# Fitting a helical minibinder to the phosphocarrier protein HPr

A surface that mixes charged and greasy side chains poses an awkward problem: a binder has to cover the nonpolar parts without stranding the charges away from water. This site on HPr from Vibrio breoganii is such a surface, mostly helical, with lysines and arginines set among alanines, a leucine and a valine.

The target sequence: MKKFQDVVIGDANGLHTRPAAKLAKKASEFKSDITLFYRDGSANAKNLKDIVDLRVQGNATVALSAEGPDSEQALTDLRDLLKEA

The starting minibinder, 66 residues long: NNYSESDIIAAKEAKRVIDLYKKAKKAGKVPKNAKEYLLEIFIKYGASFDVVIDVIDEFEEIEALQ

Modelled complex:
Amino acid sequence: MKKFQDVVIGDANGLHTRPAAKLAKKASEFKSDITLFYRDGSANAKNLKDIVDLRVQGNATVALSAEGPDSEQALTDLRDLLKEA
Amino acid sequence: NNYSESDIIAAKEAKRVIDLYKKAKKAGKVPKNAKEYLLEIFIKYGASFDVVIDVIDEFEEIEALQ
């Protein structure tokens, strides 16, 4: 089942290269397909360039979706990661 | 600690950008595109996420020295 979760980005500078790499690294630990949504765009959360190209601003709200066998744990861990960043 | 050939090449190219940034900063210039150039290197050479994080951490330490 596909799941969605809204999260406010904790990093004041948004999802620039370093936090984007941390997100992609963590997302790649899961088998689920994970998508990040911001405004009218989306990114494969396992792909550094896709994430950076979204140009997520600091303290913005994004949506995560996950579909796969570990989707619930993926959303939990990634939400927590994004709040810290 | 088994870095791939791609990681080694990416780190070497990124170090060249960092060294140029250091020289420009010492000369009183403020290079504004260094992180974008580093990102292009990481993508071009397929750097692992660990290498990306380590290199950016190094760059941000240098950037903070004002």

All structures and binding outcomes here are computational predictions, not experimental measurements. Each step makes substitutions in the parent, meaning the best binder so far, and is compared with it. At the outset, the model cannot place the binder on HPr with confidence.

## 1. Positions 42 and 49

Phenylalanine 42 to proline in the binder's helix 2, with phenylalanine 49 to glutamine in helix 3, is expected to hurt. Neither design docks reliably, so there are no contacts to compare. Proline tends to disrupt helices, which is one plausible cause, and the loss of aromatic surface is another.

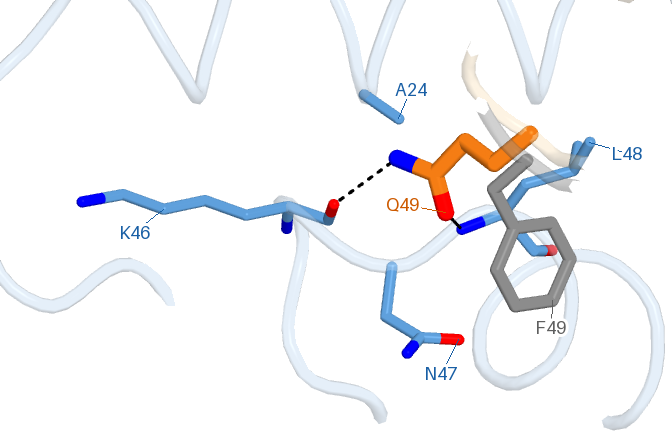
Phenylalanine 49 to glutamine, with the old binder overlaid on the new pose, the old side chain in gray, the new in orange, and target Ala24, Lys46, Asn47 and Leu48 in blue. Throughout, dashed lines are the polar contacts of just the one model drawn; the discussion ignores those that don't recur across predictions.

## 2. Positions 39 and 52

With leucine 39 to asparagine in helix 2 and valine 52 to asparagine in helix 3, computed binding goes down. The pose remains uncertain. Both substitutions replace hydrocarbon with an amide that is costly to bury, which may contribute.

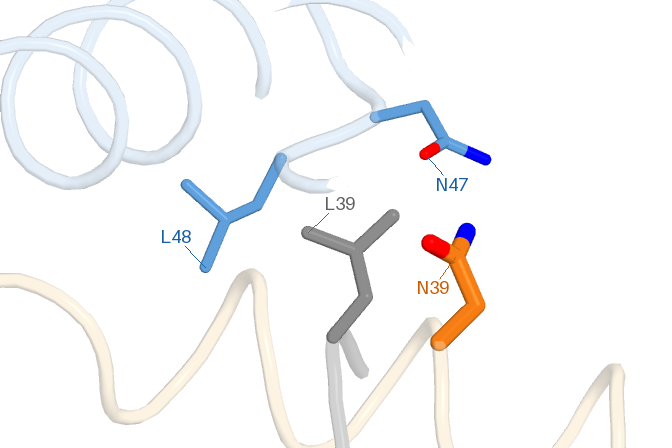
Leucine 39 to asparagine near target Asn47 and Leu48, with the old binder overlaid on the new pose.

## 3. Positions 39 and 56

Leucine 39 to glycine, paired with isoleucine 56 to arginine in helix 3, is predicted to be harmful. No dependable contacts explain this. Glycine may loosen helix 2, and arginine adds positive charge against an already basic site.

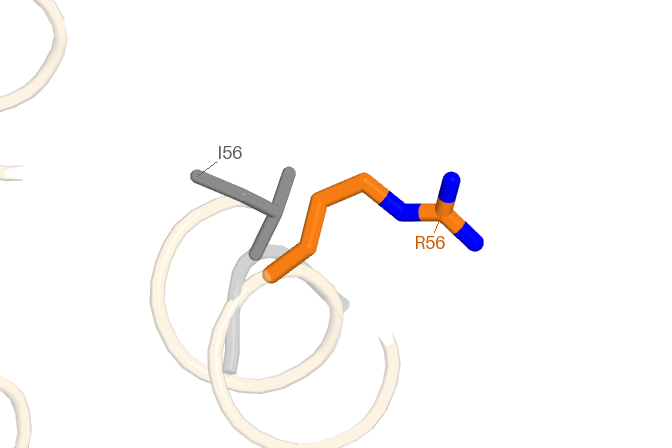
Isoleucine 56 to arginine, with the old binder overlaid on the new pose and no target residue close enough to draw.

## 4. Positions 49 and 53

Phenylalanine 49 to methionine and isoleucine 53 to valine, both in helix 3, make the design less likely to bind, by the model. Both positions stay nonpolar, so size or shape might matter, but without a settled pose that is a guess.

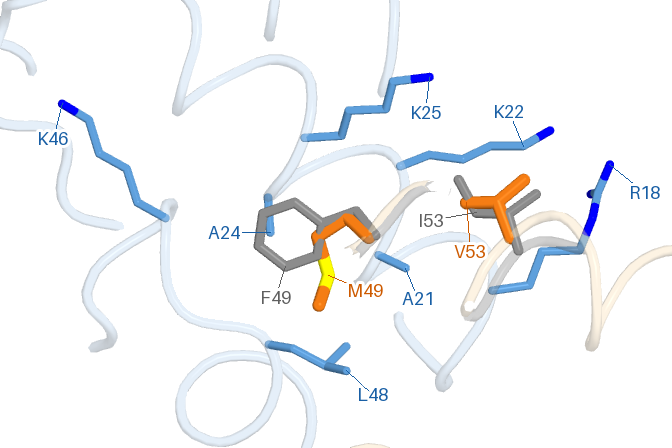
Phenylalanine 49 to methionine and isoleucine 53 to valine, with target residues including Ala21, Lys22, Ala24 and Lys25.

## 5. Positions 39 and 50

This step combines leucine 39 to tyrosine with aspartate 50 to glutamine in helix 3, and computed binding goes down. Removing a negative charge could reduce attraction to the site, or the ring could fit poorly. The placement is too uncertain to tell.

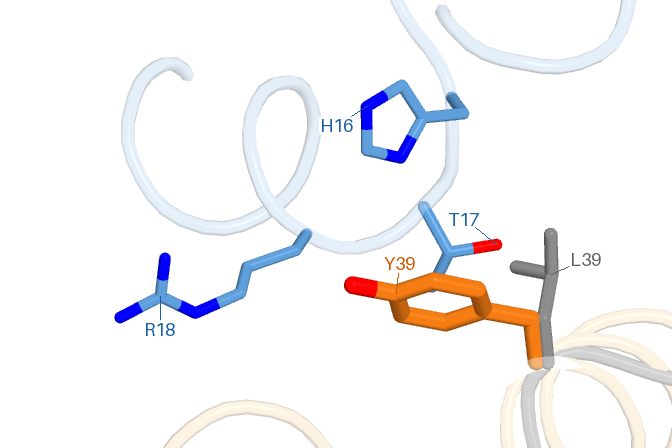
Leucine 39 to tyrosine near target His16, Thr17 and Arg18, with the old binder overlaid on the new pose.

## 6. Positions 50 and 53

Aspartate 50 to phenylalanine plus isoleucine 53 to valine is expected to hurt. Helix 3 trades a carboxylate for a greasy ring and loses a little bulk one turn along. No trustworthy interface emerges to show which change matters.

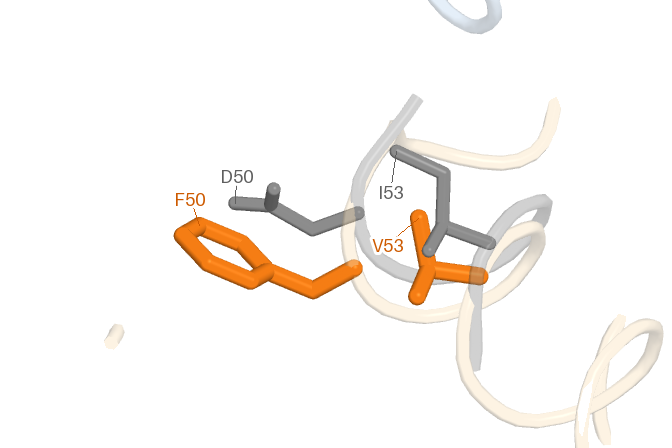
Aspartate 50 to phenylalanine and isoleucine 53 to valine, with the old binder overlaid on the new pose and no target residue within drawing range.

## 7. Positions 42 and 50

After phenylalanine 42 to tyrosine and aspartate 50 to leucine, the model finds the design less likely to bind. Again there are no reliable contacts. Every variant lacking binder Asp50 has so far done worse, hinting that its charge is useful, although it has never changed alone.

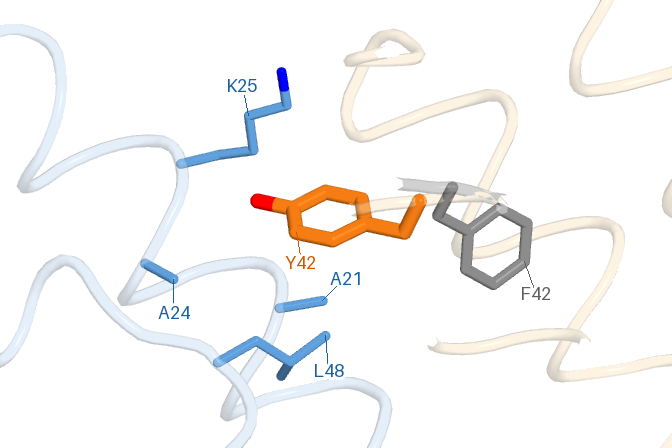
Phenylalanine 42 to tyrosine near target Ala21, Ala24, Lys25 and Leu48, with the old binder overlaid on the new pose.

## 8. Positions 39 and 43

Leucine 39 to asparagine together with isoleucine 43 to alanine is predicted to be harmful. The pair strips nonpolar bulk from neighboring turns of helix 2, perhaps eroding a packing surface, though the docking is unresolved. The starting design remains the parent.

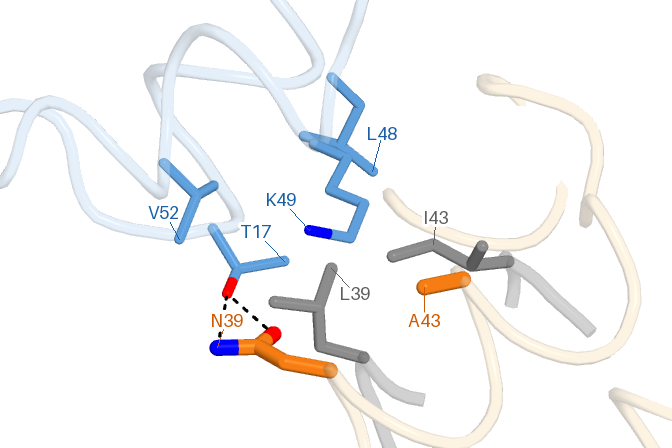
Leucine 39 to asparagine and isoleucine 43 to alanine, with target Thr17, Leu48, Lys49 and Val52.

## 9. Positions 11 and 35

With alanine 11 to methionine in helix 1 and lysine 35 to aspartate in helix 2, computed binding goes up. The binder now takes a defined pose, yet neither new residue touches HPr consistently, so direct contacts do not explain the gain. The charge reversal may ease repulsion from the basic site, or methionine may steady the binder's fold. Both substitutions carry forward in the new parent.

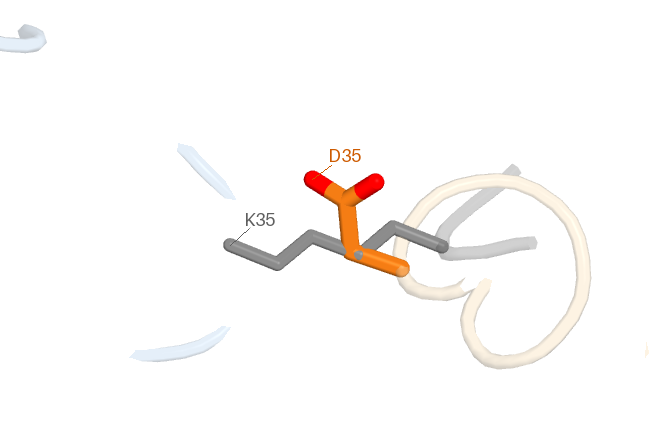
Lysine 35 to aspartate, with no target residue near enough to draw.

## 10. Positions 1 and 43

Asparagine 1 to serine and isoleucine 43 to leucine leave computed binding about level. Position 1, in the binder's terminal loop, makes no lasting contact with HPr either way. Binder Leu43 rests against target Lys49 as isoleucine does, suggesting that either isomer can cover the lysine's hydrocarbon stem. The parent is unchanged.

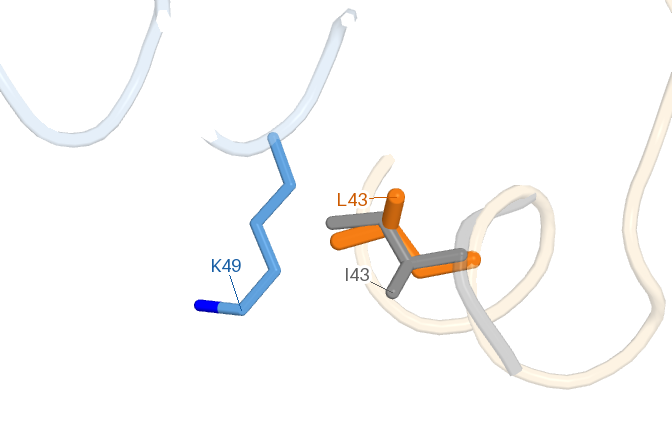
Isoleucine 43 to leucine beside target Lys49.

## 11. Positions 43 and 49

Isoleucine 43 to leucine, now with phenylalanine 49 to histidine, is expected to hurt. In the parent, Ile43 meets target Lys49 and Phe49 lies against target Ala24 and Lys25, while the variant has no dependable pose. Since Leu43 is tolerated in step 10, histidine is the likelier cause. Its smaller, more polar ring may cover the alanine and the lysine stem poorly.

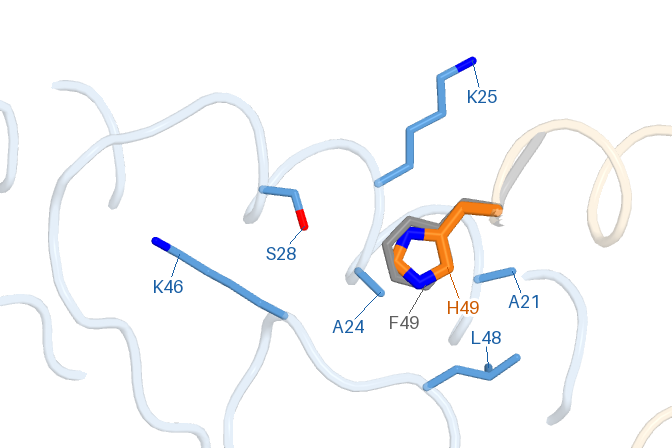
Phenylalanine 49 to histidine, with target Ala21, Ala24, Lys25, Ser28, Lys46 and Leu48.

## 12. Positions 50 and 60

Aspartate 50 to leucine and glutamate 60 to tyrosine, both in helix 3, send computed binding sharply down. The parent's Asp50 forms a salt bridge with target Lys25, and its Glu60 just grazes target Arg18. Without these acids, the model no longer settles on a pose. Losing the salt bridge plausibly costs more, but the pair cannot be separated.

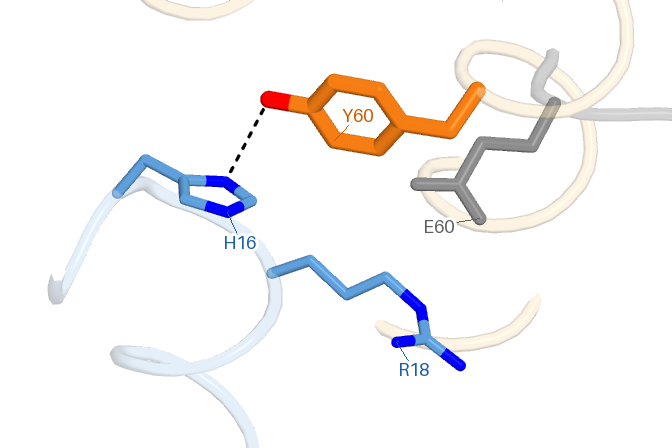
Glutamate 60 to tyrosine near target His16 and Arg18.

## 13. Positions 56 and 57

Isoleucine 56 to threonine with aspartate 57 to tryptophan is predicted to be harmless, with no clear gain. Binder Ile56 touches target Thr17 and Arg18, whereas threonine keeps only Arg18 and adds a hydrogen bond to it. Tryptophan gives up Asp57's salt bridge to that arginine but still lies against it, as aromatic rings often do.

Elsewhere, binder Asp35 comes into contact with target Thr17 and hydrogen bonds to its side chain and backbone. Gains and losses seem to cancel, and the parent stays.

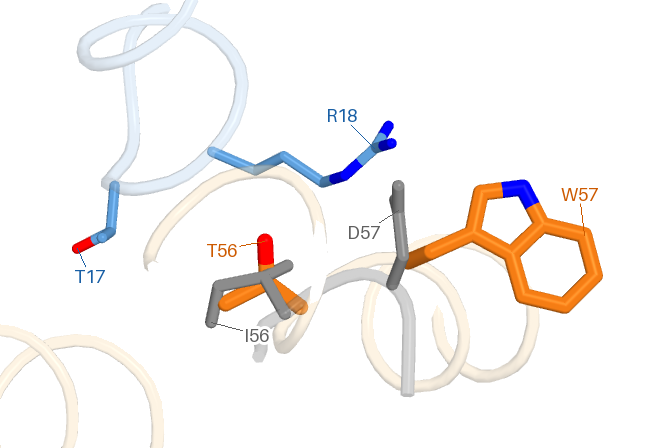
Isoleucine 56 to threonine and aspartate 57 to tryptophan beside target Thr17 and Arg18.

## 14. Positions 56 and 57

Isoleucine 56 to aspartate and aspartate 57 to asparagine make the design far less likely to bind, by the model. The parent's packing on target Thr17 and Arg18, and its salt bridge to the latter, give way to an uncertain pose. Net charge is unchanged, so placement probably matters. Aspartate may be costly to bury at 56, and asparagine offers the arginine neither a charge nor a broad ring.

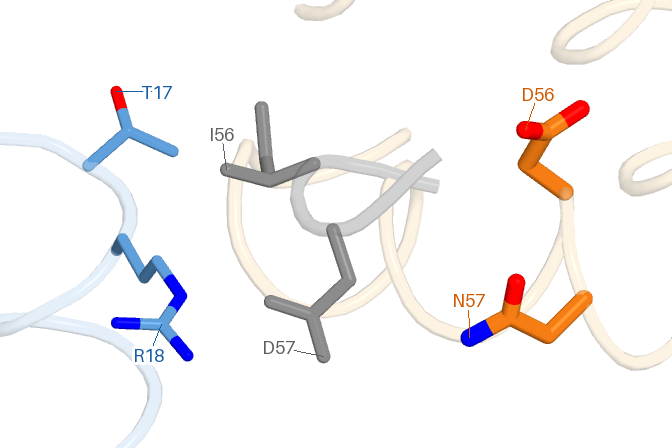
Isoleucine 56 to aspartate and aspartate 57 to asparagine near target Thr17 and Arg18, with the variant overlaid on the parent's pose.

## 15. Positions 39 and 57

Leucine 39 to methionine plus aspartate 57 to isoleucine is predicted to be very harmful. In the parent, Leu39 nestles against target Leu48 and Val52 while Asp57 pairs with target Arg18. The variant cannot be placed reliably. Isoleucine may remove the salt bridge without tryptophan's compensations, though flexible methionine could also fit less well than leucine.

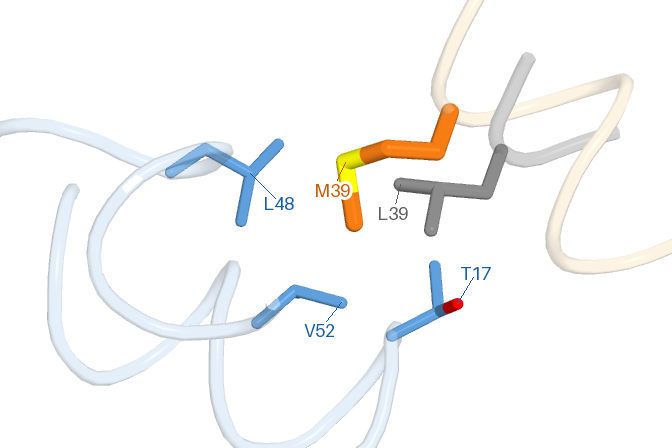
Leucine 39 to methionine, with target Thr17, Leu48 and Val52.

## 16. Positions 50 and 52

With aspartate 50 to tyrosine and valine 52 to glutamine, computed binding goes down steeply, and the pose becomes uncertain. Tyrosine cannot reproduce the parent's salt bridge to target Lys25. Glutamine puts an amide where binder Val52 covers target Ala21 and Leu48, whose side chains offer no hydrogen bonds. Either could account for the drop.

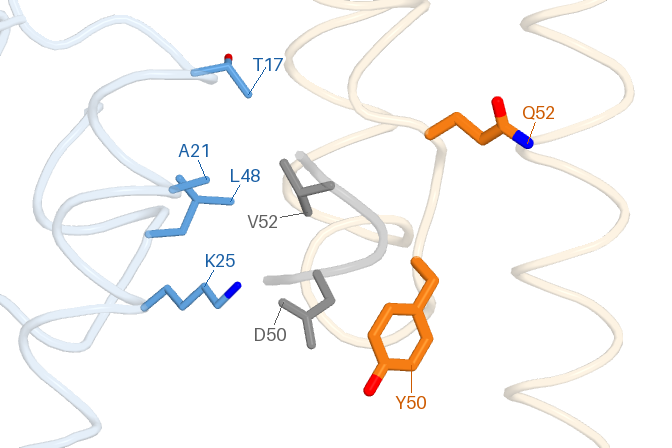
Aspartate 50 to tyrosine and valine 52 to glutamine near target Thr17, Ala21, Lys25 and Leu48, with the variant overlaid on the parent's pose.

## 17. Positions 49 and 56

Phenylalanine 49 to tyrosine with isoleucine 56 to methionine is expected to help greatly. Binder Tyr49 keeps the ring's contacts with target Ala24 and Lys25, adds packing against target Leu48, and hydrogen bonds to the target backbone at Lys46 and Leu48. Binder Met56 covers target Thr17 and Arg18, as isoleucine does.

Elsewhere, binder Asp35 gains a hydrogen bond to target Thr17, binder Glu40 forms a salt bridge with target Lys49, and binder Asp50 now also presses against target Lys25. The tyrosine hydroxyl plausibly anchors a ring that already fits, but methionine may share the credit. Both substitutions are kept.

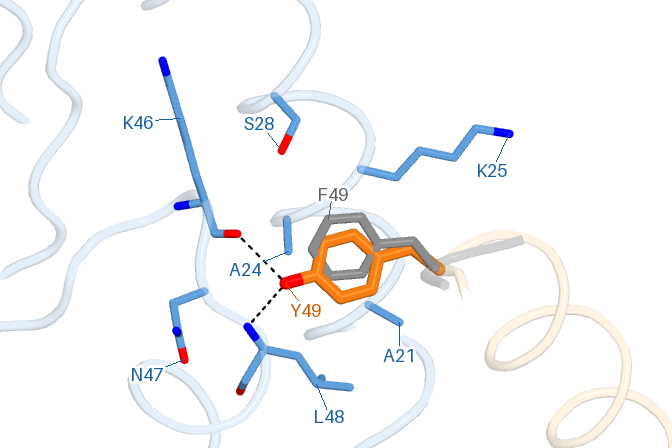
Phenylalanine 49 to tyrosine, with target residues including Ala24, Lys25, Lys46 and Leu48.

## What this target wants from a binder

The best design comes from step 17 and, by the model, is far more likely to bind than the start. It carries Met11, Asp35, Tyr49 and Met56, and its interface is predicted with confidence.

Its sequence: NNYSESDIIAMKEAKRVIDLYKKAKKAGKVPKNADEYLLEIFIKYGASYDVVIDVMDEFEEIEALQ

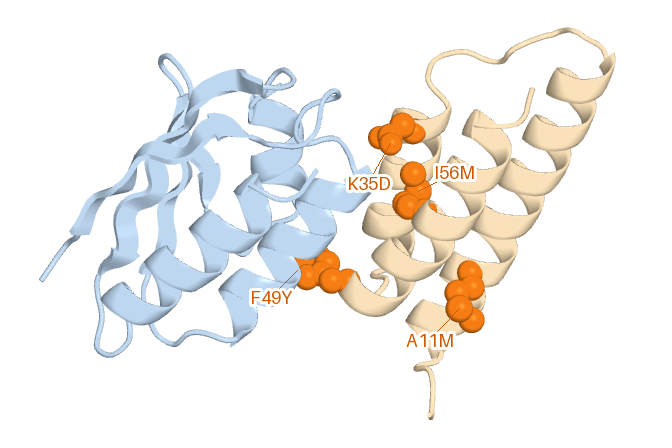
The whole final complex, with the target in pale blue, the binder in pale orange, and side chains that differ from the start as orange spheres.

The predictions favor a nonpolar center built from binder helices 2 and 3. On helix 2, Leu39 covers target Thr17, Leu48 and Val52, Phe42 meets target Thr17, and isoleucine or leucine at 43 meets target Lys49. On helix 3, Val52 and Ile53 flank target Ala21, while Met56 lies across target Thr17 and Arg18. At binder position 49, the favored residue is tyrosine, which supplies both a ring for packing and a hydroxyl for the target backbone.

Around that center, the predictions favor acids. Binder Glu36, Glu40, Asp50 and Asp57 pair with target Arg55, Lys49, Lys25 and Arg18, respectively. Binder Glu60 also touches that last arginine, and binder Asp35 hydrogen bonds to target Thr17. There is some latitude near target Arg18, where binder Thr56 and Trp57 are tolerated together.

The model disfavors variants that remove binder Asp50, replace Leu39, put amides at 52 or charges at 56, use asparagine or isoleucine at 57, or exchange the ring at 49 for glutamine, methionine or histidine. Because these substitutions all come in pairs, some without a reliable pose, the overall pattern is firmer than any single rule: the predictions favor keeping the center nonpolar and putting negative charge where the target's lysines and arginines can reach it.